Side-chain substitutions in a minibinder against TsaE

An exposed β-strand offers a binder backbone hydrogen bonds, but almost any sequence can supply those, so specificity has to come from side chains. At this site they face a mixed surface, where aliphatic and aromatic groups lie close to hydroxyls and carboxylates. The target is TsaE, a tRNA threonylcarbamoyladenosine biosynthesis protein from Rhodospirillales.

Target sequence: MIQTDSPNTRAVTLPSEEATAALARRLAAALAPGDLVALRGDLGAGKSALCRALIRAVTEEDAEVPSPTFTLVQTYDTDIGPVWHFDLYRLSGPDEVTELGWDEARAEAVLLVEWPDRLGPLLPADRLDVTMSFAGPTERRATLTGHGAWESRLTTLDLSALERP

Starting minibinder, 75 residues: MYRAGDYRLRVRLEQLSPNIVRLRFQIWRRDRPGVRRPFSVLKVASPEEAERESRRTIADVLAALAAASARRAAR

The two are predicted to dock like this:
């Protein structure tokens, strides 16, 4: 049980996909191997779009980032090291996480994890939570909550000018 | 080996457990054959499902690369 002294929560409205991509670039600039971003929100709220934009931002040559359907893990070599994208919606149980290379990913990579509650006790206390929600047909809201070291790191993240249309 | 416009890819399939399959892709452009981009996908699939799910994933990747190739040609 970890009690934080001040829940560090910041929220922005993202009026377009371009704004989601801008947020992704800001996050990418702040991430390093060992970091985990936990993505929350309903289906279609923009979790996967944010992940793809982030990976695109750190890919050496941005021709296209494939996004195959019904996958649990996608791994990418990027400018910030390995990035592993976990989509745990269809996870059958916690034992499968080990089969997906969780220990290797934790040791070496930046992790982007959708549906993080499926991790149960494996969800690290030191993480950034990003909750995506609908604010309109093309509008989304991102609520960022820092845990552990991210309580401080989040305060220095540049979120300016993201709400421009 | 597969082709989608300017892109080429190779894929290797491995059943990791009774329910998990991994596809390892190598993706490159034909005008830059020495610049290979690795990309891996893990999916829920039994051995009975593995070939079908792999074909679906490969088709998704090829479609994305073909679209990217078409956008480049239109510039």

None of these binders has been made or assayed; all structures and outcomes are computed. In the starting model, strand 4 of the binder pairs with target Leu72, Val73 and Thr75, while binder helix 1 lies against target Pro66 and Pro68. Each variant is made from, and compared with, the parent sequence, meaning the best design so far.

1. V41L/L42W is predicted to be strongly deleterious. In strand 4 of the parent, Val41 rests against target Thr71, while binder Leu42 pairs with the target backbone and touches its Val73 and Leu100. The variant has no reliably modelled binding position. The larger side chains may crowd the paired strands, but their effects cannot be separated. The parent is retained.

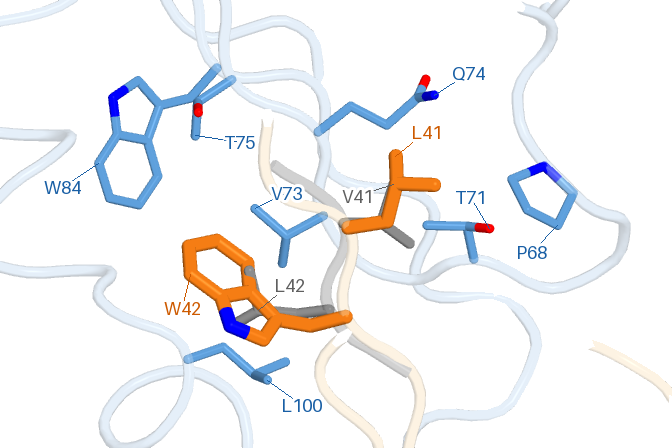
V41L and L42W near target Thr71, Val73 and Leu100, with old side chains in gray, new ones in orange and target residues in blue. These views use one predicted model apiece and draw its polar contacts as dashes; the description keeps to bonds found in a majority of the models.

2. V41I/V61Y also ranks far worse and is discarded. It enlarges two binder valines, one in strand 4 against target Thr71 and one in helix 1 against target Pro66. Again the complex cannot be placed with confidence, so there are no new contacts to show which substitution is responsible.

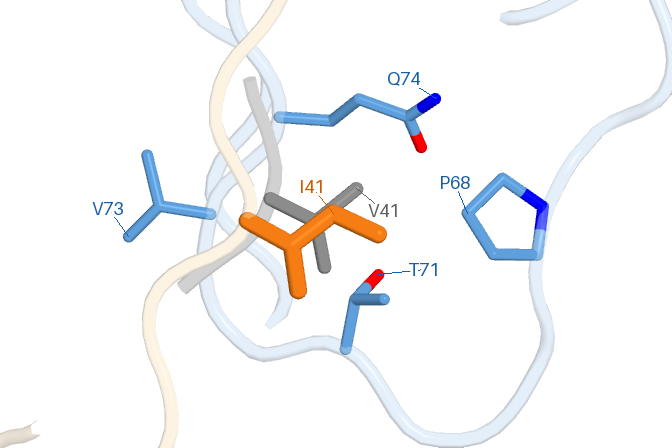
V41I beside target Pro68, Thr71, Val73 and Gln74.

3. S40I is predicted to be highly beneficial and becomes the parent sequence. In strand 4, Ser40 pairs with the backbone of target Thr75, whereas Ile40 lies against target Gln74. The strand's register, meaning which residue faces which, slips by one. Binder Phe39 now pairs with target Thr75, and binder Val41 with target Leu72 and Val73. Binder Lys43 forms a salt bridge with target Glu96. Isoleucine is β-branched and suits a strand, but the gain probably owes much to this wider rearrangement.

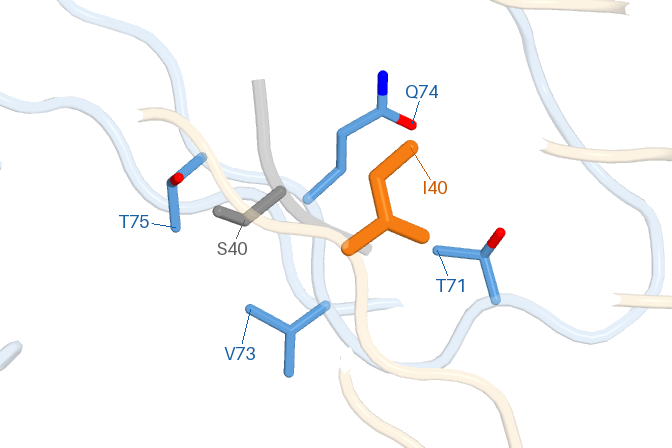
S40I with target Thr71, Val73, Gln74 and Thr75.

4. K43L is strongly disfavored by the calculation and is dropped. Lys43, in binder strand 4, pairs with the backbone of target Phe70 and touches target Leu72. It also hydrogen-bonds to the target's Ser92 and Arg90 backbone, besides bridging to its Glu96. The variant yields no dependable complex, plausibly because leucine brings only hydrocarbon bulk to these polar groups.

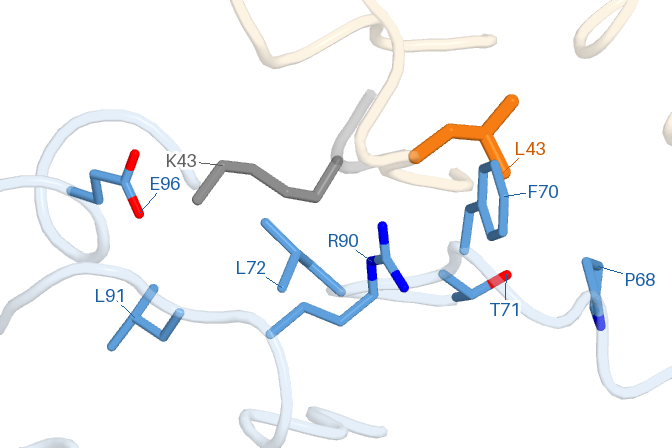
K43L laid onto the parent's pose, near target Phe70, Arg90 and Glu96.

5. F39I/K43S is predicted to be neutral, and the parent stands. Both strand 4 positions keep their backbone hydrogen bonds. Binder Ile39 loses the ring's contacts with target Val73 and Trp84, and binder Ser43 loses the links to target Ser92 and Glu96. The salt bridge is thus dispensable in this combination, which suggests that leucine's fault goes beyond its lack of charge.

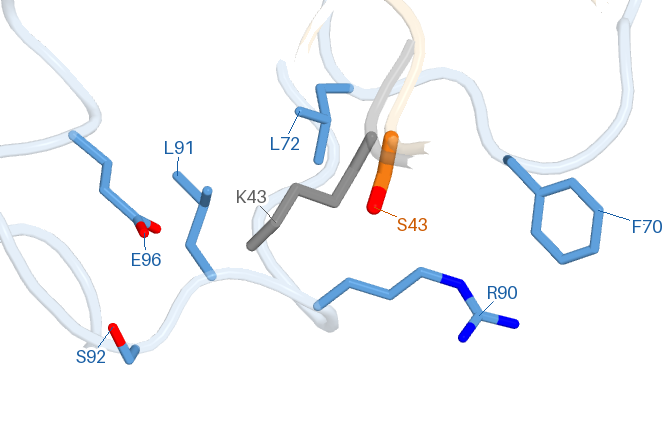
K43S among target Phe70, Arg90, Ser92 and Glu96.

6. I20T/I40T is predicted to bind worse and is not kept. Ile20, in binder strand 3, lies against target Glu96 and Leu100, which the shorter threonine only grazes. Binder Thr40 exchanges packing against target Gln74 for a hydrogen bond to it. The new bond apparently fails to repay the lost nonpolar contact, although either position could account for the decline.

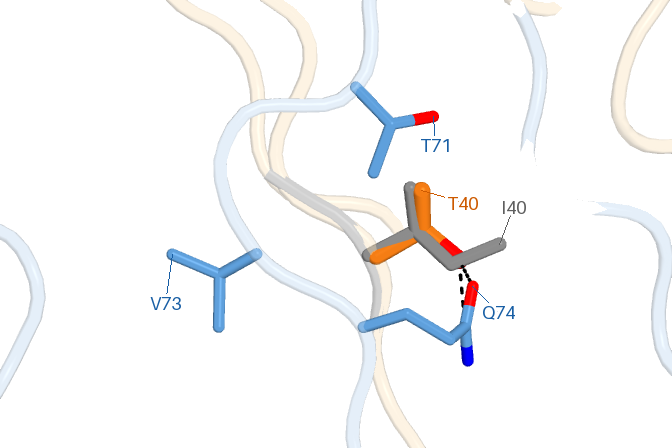
I40T next to target Thr71, Val73 and Gln74.

7. L42W/K43F is predicted to be severely damaging, so the parent is unchanged. Binder Leu42 contacts target Phe70 and Thr71, but Trp42 pairs with target Leu72 and Val73, as in the starting register, and reaches target Trp84 and Leu100. Binder Phe43 loses all of the lysine's polar bonds and hardly meets the target. Extensive packing by one residue evidently need not improve the whole interface.

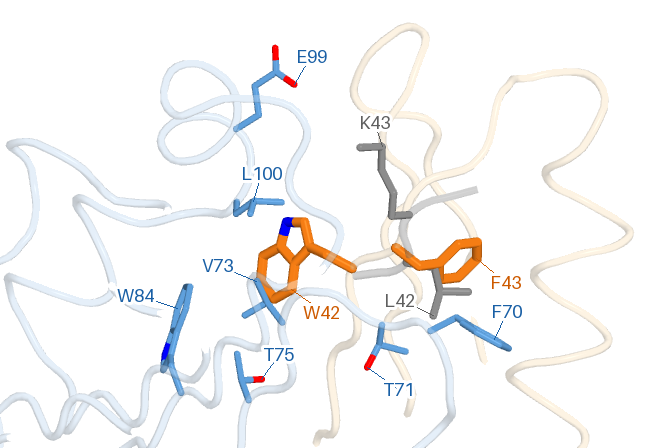
L42W and K43F with target Phe70, Val73, Trp84 and Leu100.

8. K43F/E49S ranks far below the parent and is set aside. Binder Phe43 again only skims the target, and in helix 1, Ser49 gives up the contact that Glu49 makes with target Phe70. The binder shifts, returning its Phe39 to target Pro66 and Pro68. K43F is shared with the preceding variant and is the likelier cause, though it is not isolated.

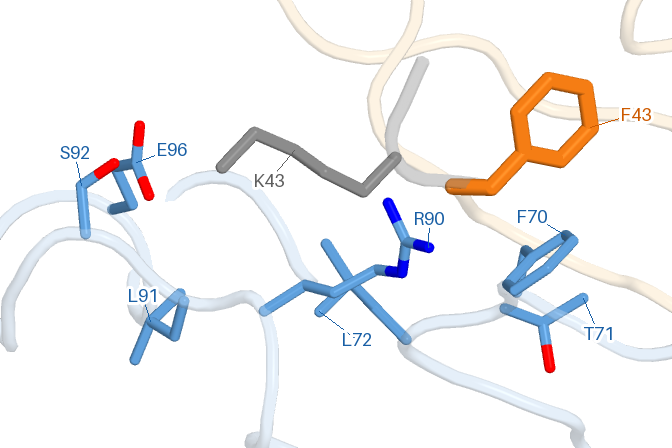
K43F near target Phe70, Thr71, Leu72 and Glu96.

9. F39L/V41I is predicted to be tolerated, with no gain that would displace the parent. Binder Leu39 keeps the backbone bonds to target Thr75 and still touches target Trp84. Binder Ile41 reproduces the valine's pairing and its contacts with target Val73 and Leu100. In this register, position 41 appears to have room for another carbon.

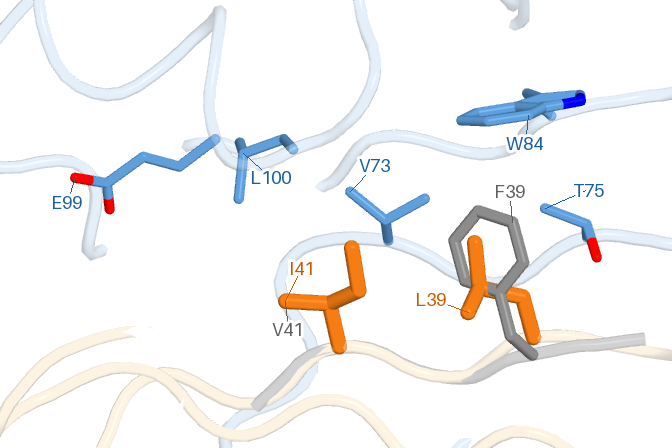
F39L and V41I with target Val73, Thr75, Trp84 and Leu100.

10. I20E/R32H is disfavored and is not carried forward. Binder Glu20 loses the isoleucine's contact with target Leu100 and places a carboxylate close to target Glu96. In a binder loop, Arg32 only brushes target Glu60, and His32 makes no consistent contact. Repulsion between the glutamates is the more plausible explanation, although the substitutions are not tested separately.

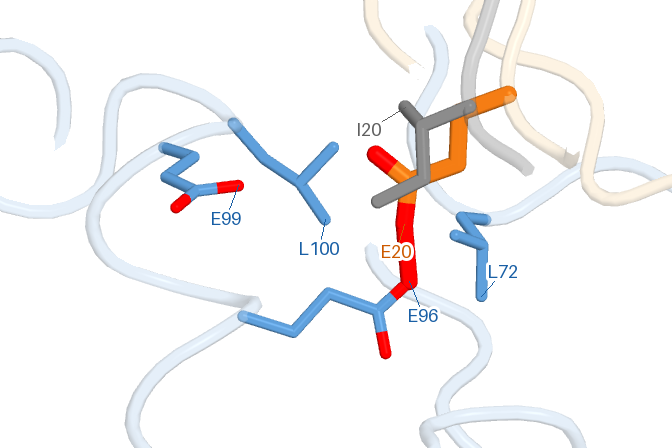
I20E beside target Glu96, Glu99 and Leu100.

11. V41N is predicted to bind far worse, and valine stays. Binder Asn41 preserves the strand pairing, still sits against target Val73 and Leu100, and even adds a hydrogen bond to the latter's backbone. The likely cost is desolvation: an amide must shed water to lie among these nonpolar side chains, and the added bond seems poor compensation.

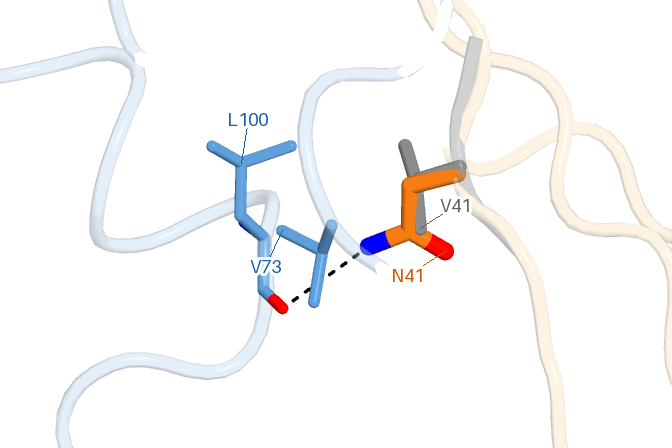
V41N with target Val73 and Leu100.

12. A68T ranks level with the parent and is not adopted. Ala68, in binder helix 1, scarcely reaches target Asp62. Thr68 touches target Ala63 and hydrogen-bonds to the backbone of target Glu64. These contacts bring no evident advantage, perhaps because water serves this peripheral region about equally well.

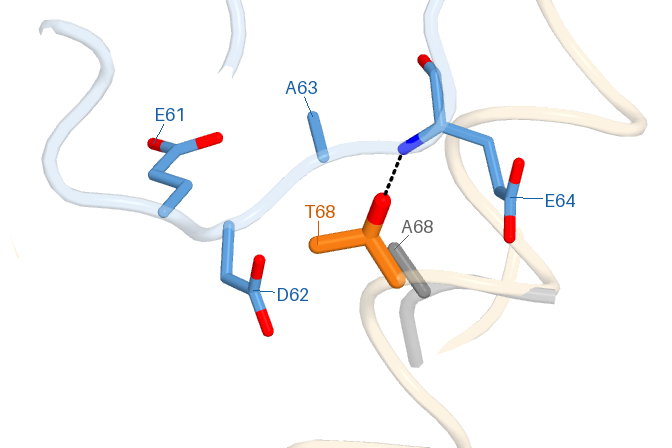
A68T alongside target Asp62, Ala63 and Glu64.

13. R32M is predicted to be neutral, and arginine is retained. At this binder loop position, either side chain makes only glancing contact with target Glu60. The positive charge forms no steady salt bridge in this parent, so its removal presumably costs little.

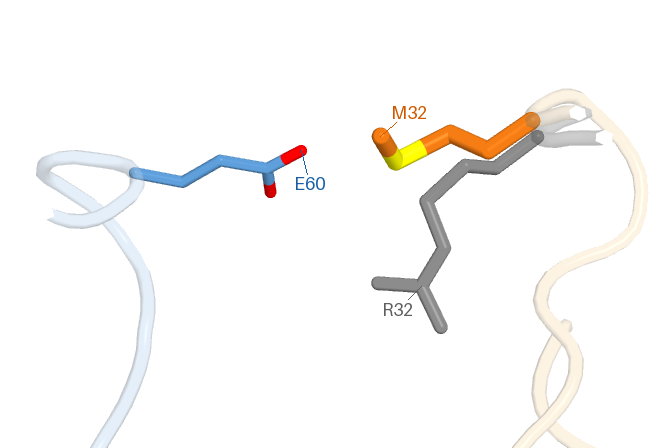
R32M near target Glu60.

14. F39Q/V61R is predicted to be advantageous and becomes the parent sequence. Binder Gln39 keeps the backbone bonds to target Thr75 and the contact with target Trp84. In helix 1, Val61 hardly reaches target Pro66, whereas Arg61 settles against target Val65. Elsewhere, hydrogen bonds appear from binder Tyr7 to target Asp62 and from binder Arg22 to the backbone of target Glu99, while binder Leu42 leaves target Phe70. A more polar, more positive face may suit this acidic surface, but the credit belongs to the pair.

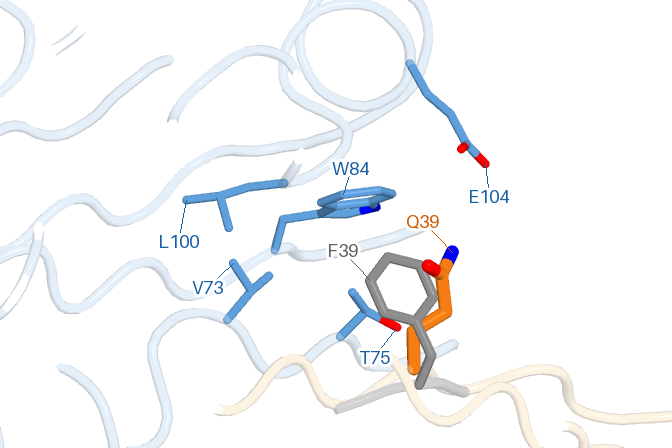
F39Q among target Val73, Thr75, Trp84 and Glu104.

15. I40G/K43F is predicted to be strongly deleterious and is rejected. Binder Ile40 lies against target Pro68 and Gln74 in the parent. Gly40 has no side chain to offer and pairs with target Thr75, restoring the starting register. Binder Phe43 touches target Phe70 and Thr71 but makes none of the lysine's polar bonds. Either substitution could encourage the slip.

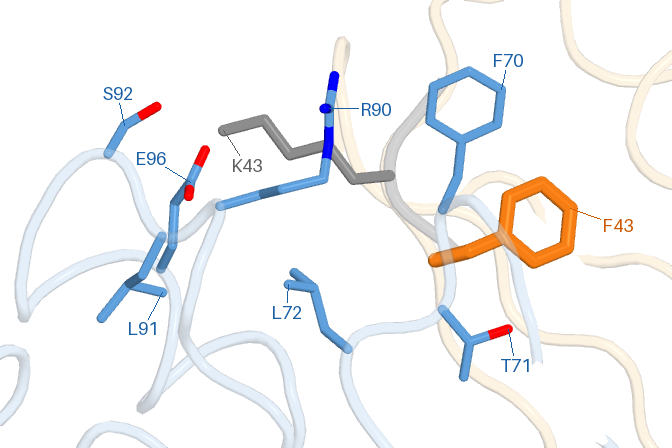
K43F with target Phe70, Thr71, Ser92 and Glu96.

16. S17Y ranks worse, leaving the parent in place. Ser17, in binder strand 2, is at the limit of contact with target Glu99, while Tyr17 lies against both target Glu96 and Glu99. However, binder Ile20 loses target Leu100, and binder Arg29 loses its salt bridges to target Glu60 and Asp62. The ring may gain its contacts by unsettling more useful ones.

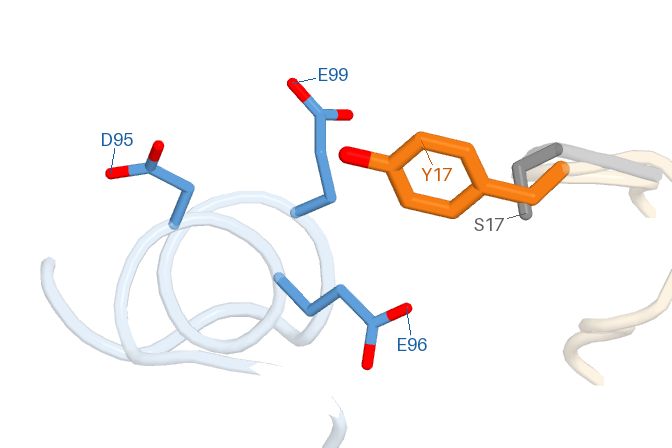
S17Y beside target Asp95, Glu96 and Glu99.

17. K43F/R61I is heavily disfavored by the calculation and is not kept. Here binder Phe43 retains its pairing with target Phe70 but loses the polar bonds to target Arg90, Ser92 and Glu96. Binder Ile61 still touches target Val65. Salt bridges from binder Arg29 to target Glu60 and from binder Arg32 to target Asp62 also disappear. Replacing two cations with hydrophobic groups probably suits this acidic site poorly even when the pairing holds.

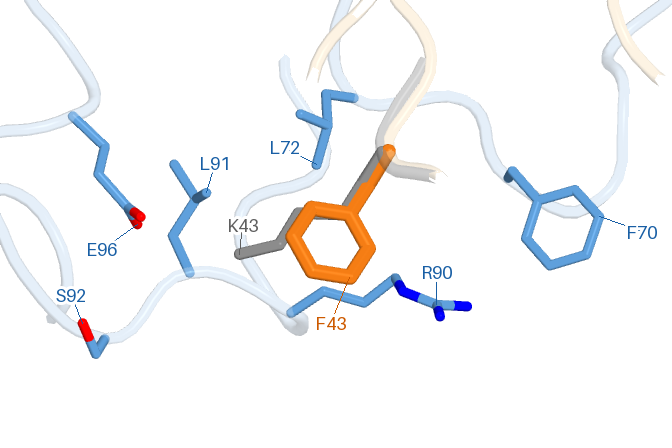
K43F among target Leu72, Arg90, Ser92 and Glu96.

The best design overall is variant 14, which carries F39Q/S40I/V61R. It ranks far better than the starting sequence, and its interface is predicted with confidence.

Final sequence: MYRAGDYRLRVRLEQLSPNIVRLRFQIWRRDRPGVRRPQIVLKVASPEEAERESRRTIADRLAALAAASARRAAR

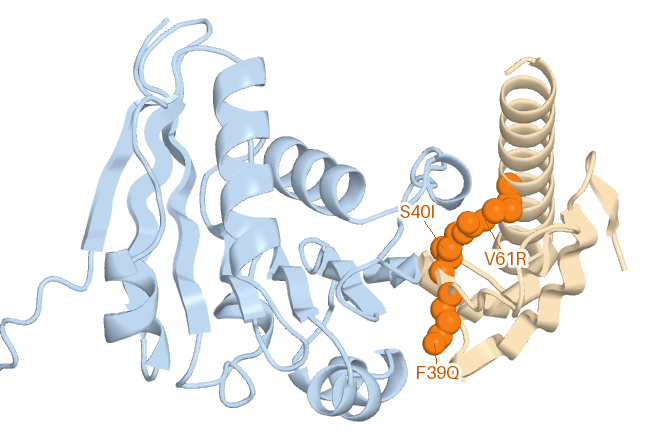
The final complex, with the target in pale blue, the binder in pale orange and the F39Q, S40I and V61R side chains as orange spheres.

For this target, the predictions favor a binder strand whose residues 39, 41 and 43 pair with the target backbone from Thr75 to Phe70. Isoleucine at binder position 40, against target Pro68 and Gln74, appears to set that register. Binder position 41 then calls for a nonpolar side chain, valine or isoleucine, near target Val73 and Leu100, and position 20 fares best with isoleucine. Lysine at binder position 43 suits target Ser92 and Glu96, although serine is tolerated alongside F39I.

Binder position 39 accepts varied side chains, with glutamine favored in combination with Arg61. Other binder arginines meet the acidic target stretch from Glu60 to Asp62, although the single substitutions at peripheral binder positions 32 and 68 make little difference. The calculations disfavor asparagine at binder position 41, large hydrophobic groups at 43 and tyrosine at 17. On the weaker evidence of paired substitutions, they also disfavor tryptophan at 42, glycine or threonine at 40, and threonine or glutamate at 20. Above all, they favor preserving the strand register and matching each side chain's polarity to its surroundings over simply adding contacts.